User: How does this antibody Fv sit on its target, a bacterial GIY-YIG domain-containing protein?

Target: MFRHFYVYIIGNRNLTLYIGVTSNLVKRLFEHKNELVEGFSSKYKLHNLFYFEVFESVDEAIKREKQLKNWHREWKLNLIKKINPEFKDLYSEII

Starting design: VH: QVQLVQSGAEVKKPGASVKVSCKAFGYTFVVSIVHWVRQAPGQGLEWVGWIYPATGQANYAQKFQGRVTMTRDTSISTAYMELSRLRSDDTAVYYCARMLLAKTALDIWGQGTMVTVSS VL: DIQMTQSPSSVSASVGDRVTIACRASESVYDFLNWYQQRPGKAPQLLIYAASSLQSGVPSRFSGSGSGTDFTLTINSLQPEDFATYYCQQSNLSPYTFGGGTKLEIK

This is the structural model for those sequences.
């Protein structure tokens, strides 16, 4: 039996990126869009969902989040482009 | 309009394999998890598994582990379920369904694919 | 696996009646409980999600209630199109198990 965990990438028009992990993606994105999460994402107004991955292990999700945070910017952009080449906000597709 | 369209009915012998397709229309295929659910004649609904099309990650009910494979082709917005080593008790209608993440519920269902396994 | 137990397995009722269908989970599913309607020969259709939220296009005579382990679907003032089989499903933990179904028949 497994809960789901999500590693996600959000950004703004300038493609400033933030990587996070959560057990409730829709709620967390709502919080980002309303700047209820203090720190980097609210400072740079990172409101758009560009990409996410699904996990059934919290440990694997945290490991992936840390991995992506250490990636070069170009690698993160290429990962997003594989499924979202226009960098559209995917939020409307999950609500 | 949002819909899932499945491949046609299949008749198979025990020991064979079947691959059912599920083509998505009218929504962004890659970001919505696709579930597979089956229903034997006169019986209830049984969850088979899901696939996340963006990454190809899949998860299966233990009962089907080792016999089922879920895949997708994102270029044609199509999910697949392949079930191997078929037995007569695999006779069922197989449904694909989209899970809308906000609802955590199957809000769009395919029409079903009847798979009959008989000797 | 979380077992979902529906009761009754069948019910006979008349147009205009009020019907209540119960669903019990073997462990808490919080509010991750969905209800589906399946008419003969058709695919299931979502009625209720998150225990009590009505899916778009579903008549207000349908309602869901409960949380944790005990859930109820209520149909007020039955209509001819409501004679179908109803399934609950938990969506808290994989595998996303269904109840055994409740067949609603015309009396």
């Amino acid at each position: 039996m497994f809960r789901h965990f999500y590693v996600y990438i959000i950004g703004n028009r300038n493609l400033t990126l933030y990587i996070g992990v959560t057990s409730n993606l829709v709620k967390r994105l709502f919080e980002h869009k309303n700047e209820l999460v203090e720190g980097f994402s609210s400072k740079y107004k990172l409101h758009n969902l560009f990409y996410f991955e699904v996990f059934e292990s919290v440990d694997e999700a945290i490991k992936r989040e840390k991995q992506l945070k250490n990636w070069h910017r170009e690698w993160k952009l290429n990962l997003i482009k594989k499924i979202n080449p226009e960098f559209k906000d995917l939020y409307s597709e999950i609500i | 309009q949002v819909q899932l369209v499945q491949s046609g009915a299949e008749v198979k012998k025990p020991g064979a394999s079947v691959k059912v397709s599920c083509k998505a229309f009218g929504y962004t295929f890659v970001v919505s998890i696709v579930h597979w659910v089956r229903q034997a004649p006169g019986q209830g609904l049984e969850w088979v598994g899901w696939i996340y099309p963006a990454t190809g990650q899949a998860n299966y009910a233990q009962k089907f582990q080792g016999r089922v494979t879920m895949t997708r082709d994102t270029s044609i917005s199509t999910a697949y379920m392949e079930l191997s080593r078929l037995r007569s008790d695999d006779t069922a209608v197989y449904y694909c369904a989209r899970m809308l993440l906000a609802k955590t519920a199957l809000d769009i269902w395919g029409q079903g694919t009847m798979v009959t396994v008989s000797s | 696996d979380i077992q979902m137990t529906q009761s009754p397995s069948s019910v006979s009722a008349s147009v205009g009646d009020r019907v209540t269908i119960a669903c019990r989970a073997s462990e808490s599913v919080y509010d991750f409980l969905n209800w589906y309607q399946q008419r003969p020969g058709k695919a299931p259709q979502l009625l209720i999600y998150a225990a009590s939220s009505l899916q778009s296009g579903v008549p207000s005579r349908f309602s869901g209630s409960g949380s944790g382990t005990d859930f109820t679907l209520t149909i007020n003032s039955l209509q001819p199109e409501d004679f179908a089989t109803y399934y609950c499903q938990q969506s808290n933990l994989s595998p996303y198990t269904f109840g055994g179904g409740t067949k609603l028949e015309i009396k």

Advisor: All structures and binding outcomes here are computed, not measured. HC and LC mark the antibody's heavy and light chains, each numbered sequentially.

CDR-H1 rests against target F52, I83, L90 and E93. CDR-H2 follows the target strand from F52 to V54 and reaches E56. CDR-H3 meets a hydrophobic patch of target Y6, L25, V26, I94 and I95, while CDR-L3 touches the target's N-terminal loop.

User: HC V30, in CDR-H1, leans on target I83. Is V30I worth it?

Advisor: Not for binding; no change is expected. Isoleucine keeps that helix contact, and HC A54 now touches target I83 too. The starting design remains the baseline.

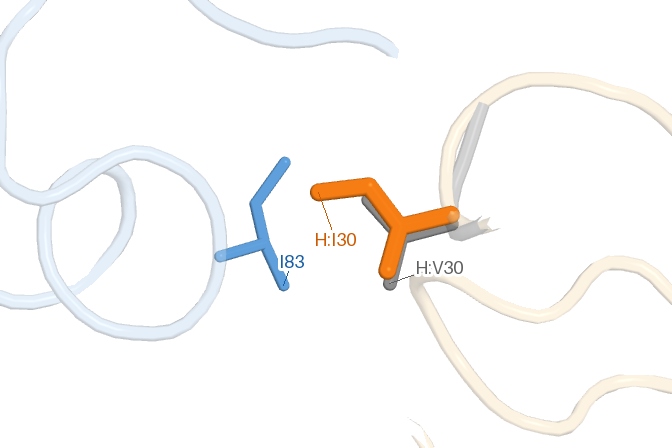
HC V30I beside target I83, with the old side chain gray, the new one orange and the target blue. Each close-up shows one of several predicted models, with close polar atoms joined by dashes; the text goes by what most predictions agree on, which may be fewer bonds.

User: HC Y52, in CDR-H2, hydrogen-bonds to the target F52 backbone and lies against target F52, E53 and V54. Which way does affinity move with Y52G?

Advisor: Downward, by prediction. Glycine holds no steady contact. LC Y96 gains a hydrogen bond to target E56, but that apparently cannot replace a ring covering the strand.

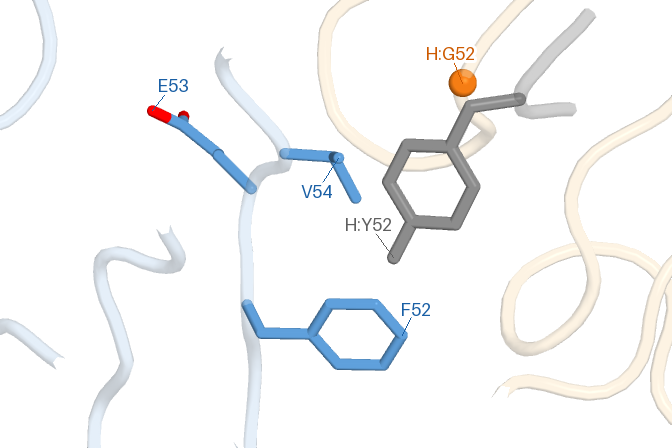
HC Y52G with target F52, E53 and V54.

User: Is HC Y52M, at that same strand contact, a weaker or stronger partner?

Advisor: Weaker, the prediction says. No reliable binding arrangement emerges, so I can only infer that flexible methionine is a poor substitute for the ring and its hydroxyl.

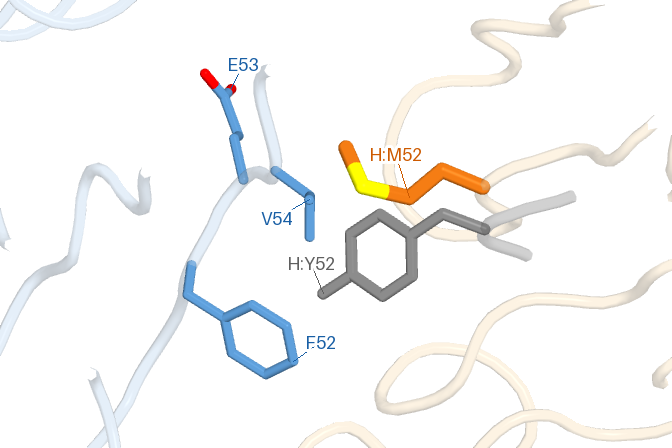
HC Y52M with target F52, E53 and V54.

User: HC W50, also in CDR-H2, rests on target E56. Would swapping the baseline for W50M improve our hit?

Advisor: No, a predicted setback. This variant's placement on the target is uncertain. The broad indole may provide a supporting surface that methionine cannot.

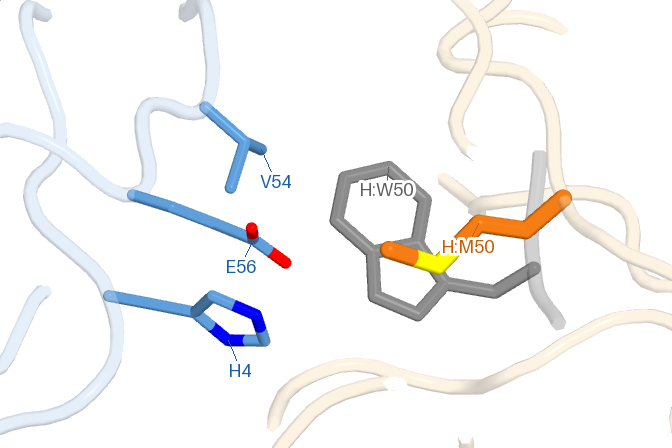
HC W50M near target H4, V54 and E56.

User: LC L93, in CDR-L3, touches target R3. Is L93F worth making?

Advisor: Not for binding, which is expected to stay level. Phenylalanine reaches target M1 as well as R3, but touching a potentially mobile chain end may be worth little.

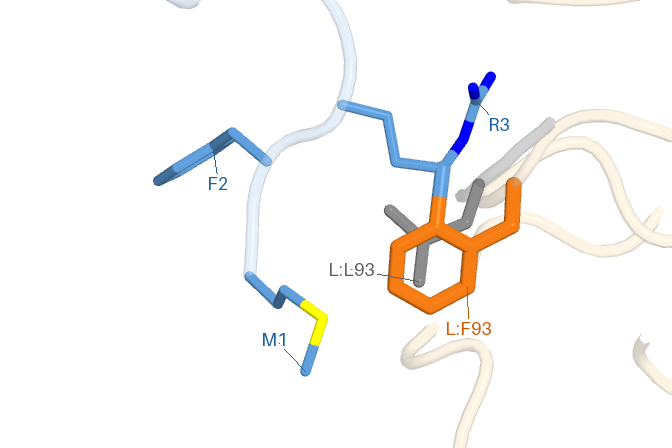
LC L93F beside target M1, F2 and R3.

User: Next door, LC S94 only grazes target E56. Where does S94N take affinity?

Advisor: Downward, as modelled. Asparagine hydrogen-bonds to target E56 and HC V31 picks up target I94, but HC W50 loses its contact with target E56. The larger side chain may disturb the fit around that glutamate.

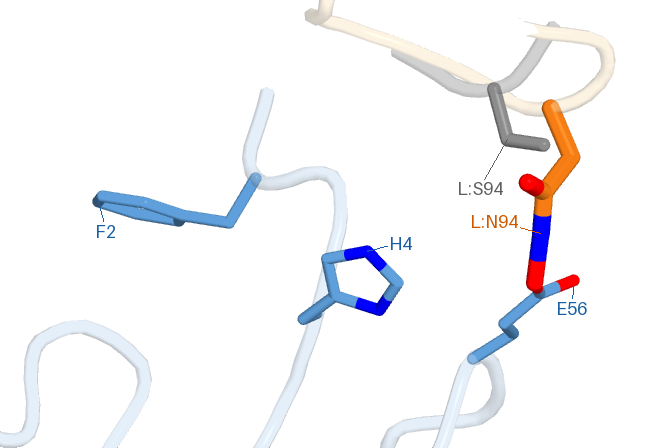
LC S94N near target F2, H4 and E56.

User: Back to HC Y52, lying along the target strand. Is Y52D weaker or stronger?

Advisor: It is predicted to be weaker. Aspartate hydrogen-bonds to the target V54 backbone while HC Q57 loses its bond there, and LC Y96 gains one to target E56. These polar exchanges seem not to repay the loss of tyrosine's packing and hydrogen bond.

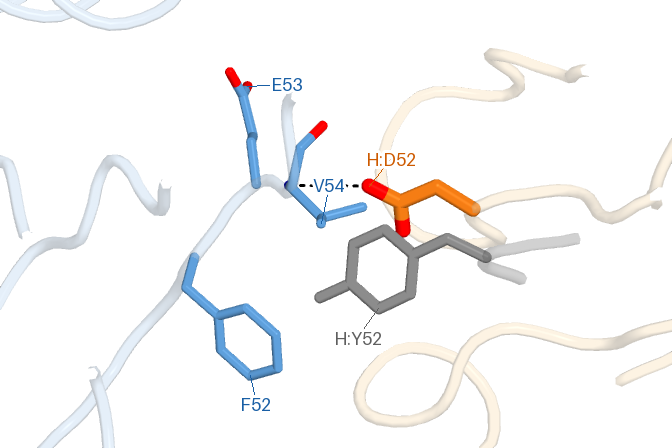
HC Y52D with target F52, E53 and V54.

User: Would HC V30L, where valine meets target I83, improve on the baseline?

Advisor: No, it is computed to be a lateral change. Leucine still meets target I83, joined by HC A54, and HC W50 adds target V54. The added contacts bring no evident benefit.

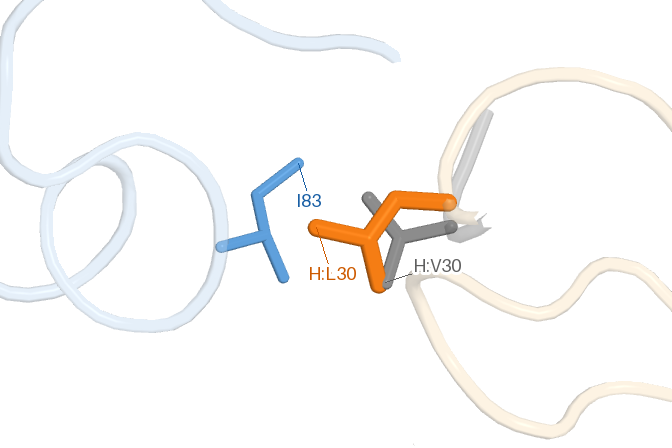
HC V30L beside target I83.

User: I'm thinking about LC S94I, replacing the serine that brushes target E56. Worth it?

Advisor: Probably not; binding is predicted to fall sharply. There is no dependable structure to explain it, though a bulky, branched hydrocarbon plausibly fits poorly beside a charged carboxylate.

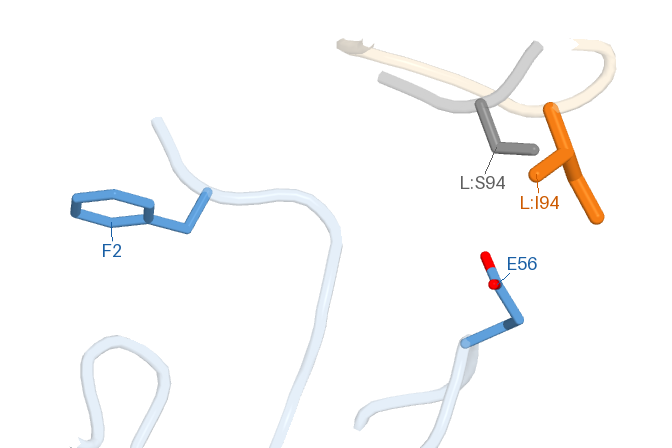
LC S94I near target F2 and E56.

User: HC T28, in CDR-H1, sits against target E93 and hydrogen-bonds to it through both backbone and side chain. Which direction does affinity move with T28L?

Advisor: Upward, by prediction, so T28L enters the baseline. Leucine gives up the side-chain bond but keeps the backbone bond and packing, and LC F32 gains contact with target R3. Leucine may cover the glutamate's nonpolar stem better, while the lost bond may have been worth little in competition with water.

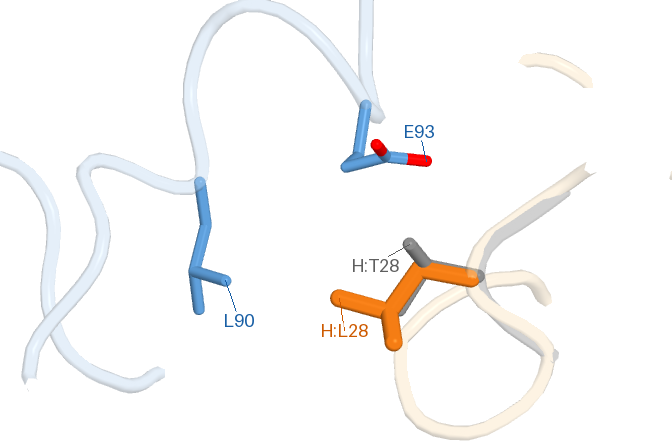
HC T28L with target L90 and E93.

User: On that baseline, is HC Y52F a weaker or stronger partner? It replaces the tyrosine bonded to the target F52 backbone.

Advisor: Weaker, as computed. Phenylalanine still lies on target F52 and V54, but loses the hydrogen bond and the contact with target E53. Since only the hydroxyl is removed, the ring alone appears insufficient.

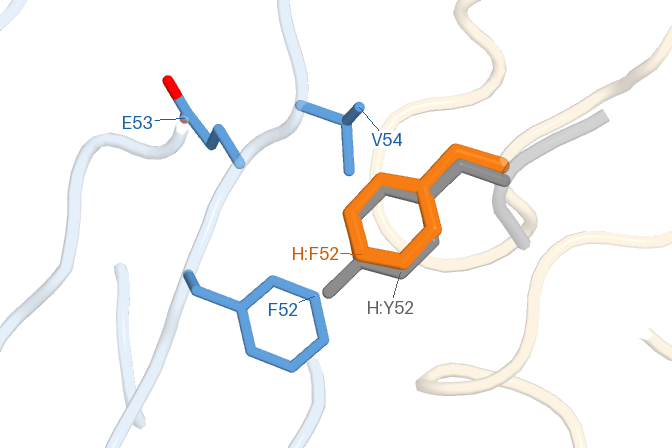
HC Y52F with target F52, E53 and V54.

User: LC L93 touches target M1 in this baseline. Would switching to L93R improve our hit?

Advisor: No, a sideways move is predicted, and the baseline keeps leucine. Arginine lies against target R3 instead, seemingly trading one loop contact for a comparable one.

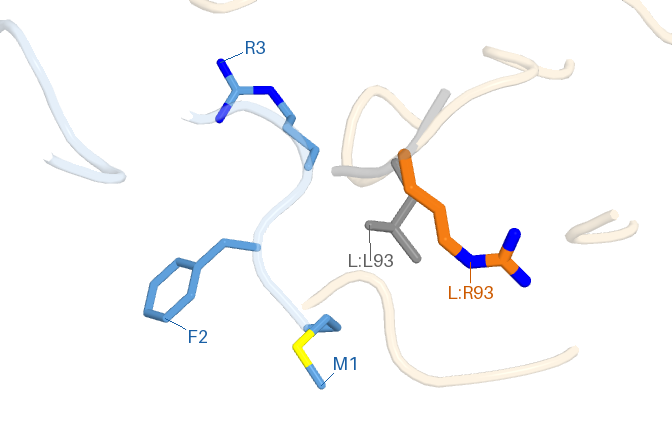
LC L93R beside target M1, F2 and R3.

User: HC V30 still rests on target I83. Is V30L worth it with HC T28L in place?

Advisor: Probably not; binding is predicted to fall. Leucine retains target I83, but HC T55 loses contact with target E53. The same substitution is neutral in the starting design, so the nearby HC L28 may leave the loop less able to accommodate extra bulk.

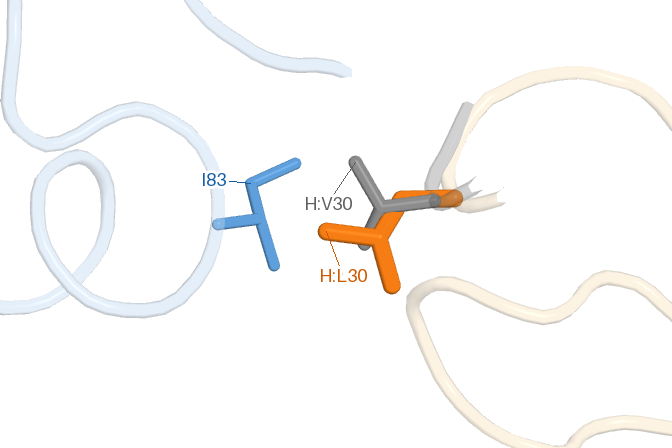
HC V30L next to target I83.

User: HC L101, in CDR-H3, nestles among target Y6, L25, F52 and I94. Which way does L101I move affinity?

Advisor: Upward in the prediction, and it joins HC T28L in the baseline. Isoleucine keeps target Y6, F52 and I94 but leaves L25, while the LC S91 backbone gains a hydrogen bond to target H4. Branching closer to the backbone may suit this hydrophobic patch and help the light chain settle.

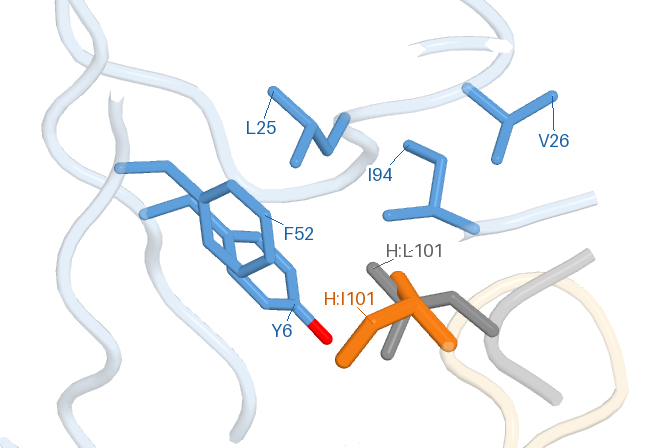
HC L101I among target Y6, L25, V26, F52 and I94.

User: LC N92, in CDR-L3, hydrogen-bonds through its backbone to target H4. Is the N92Y variant weaker or stronger?

Advisor: Weaker binding is expected. Tyrosine touches target M1, but the bond to target H4 disappears, as do those from LC S91 to target H4 and LC Y96 to target E56. The large ring probably unsettles this polar network.

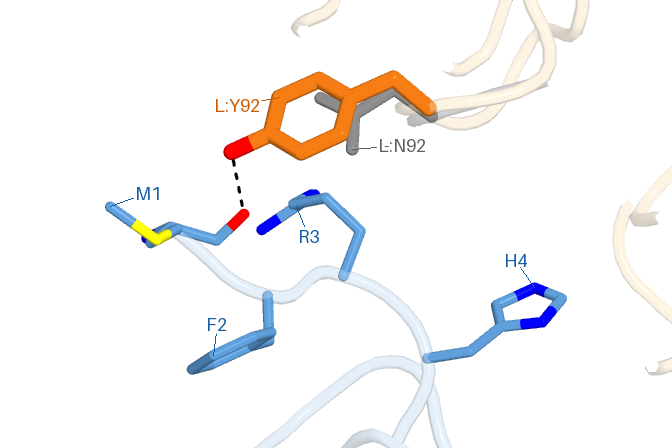
LC N92Y beside target M1, F2, R3 and H4.

User: LC L93 now rests on target R3. Would L93R improve the baseline that carries HC T28L and L101I?

Advisor: Yes, a predicted improvement, and it is kept. Arginine also rests on target R3, while HC N59 loses its hydrogen bond to target E56. These contacts do not explain the gain. The substitution is neutral without HC L101I, so its value appears to depend on the background.

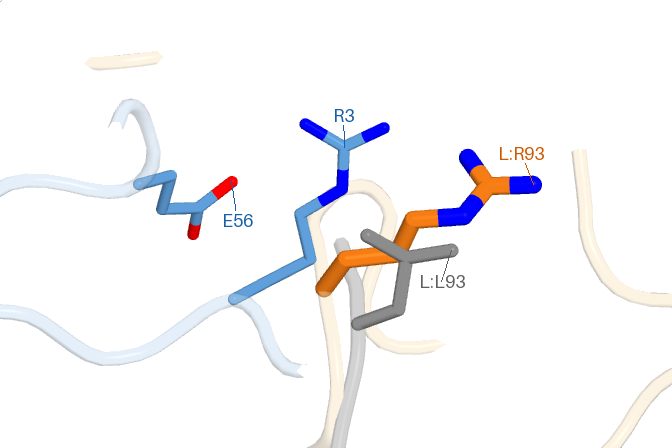
LC L93R with target R3 and E56.

User: Which variant comes out best overall?

Advisor: The one combining HC T28L, HC L101I and LC L93R. It is predicted to bind far better than the start, with a confidently modelled interface.

Final design: VH: QVQLVQSGAEVKKPGASVKVSCKAFGYLFVVSIVHWVRQAPGQGLEWVGWIYPATGQANYAQKFQGRVTMTRDTSISTAYMELSRLRSDDTAVYYCARMLIAKTALDIWGQGTMVTVSS VL: DIQMTQSPSSVSASVGDRVTIACRASESVYDFLNWYQQRPGKAPQLLIYAASSLQSGVPSRFSGSGSGTDFTLTINSLQPEDFATYYCQQSNRSPYTFGGGTKLEIK

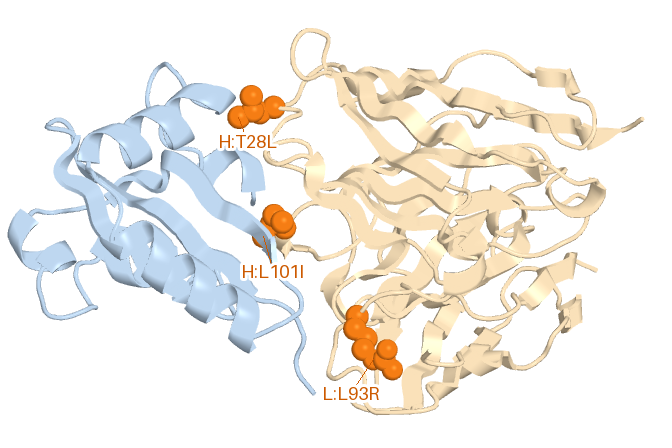
The whole final complex, with the target pale blue, the binder pale orange and the side chains that differ from the start as orange spheres.

User: What does this target want from a binder?

Advisor: The predictions favor hydrophobic packing held in register by hydrogen bonds. At HC 52 they favor tyrosine, with its ring on the target strand and its hydroxyl bonded to the target F52 backbone; glycine, methionine, aspartate and phenylalanine all fare worse. Nearby, HC 50 prefers tryptophan to methionine.

They favor isoleucine at HC 101 against target Y6, F52 and I94, flanked by HC L100 and A102 on target I94 and I95. At HC 28, leucine outdoes threonine against target E93. Valine suffices at HC 30, where larger side chains are neutral at best.

On the light chain, the predictions favor keeping the small, polar LC N92 and S94, which bond to the target's N-terminal loop and E56, respectively, in the final model. That means avoiding tyrosine at LC 92, and asparagine or especially isoleucine at LC 94. Arginine at LC 93 is favored once both heavy-chain substitutions are present. Throughout, a new contact is worth weighing against the existing ones it may displace.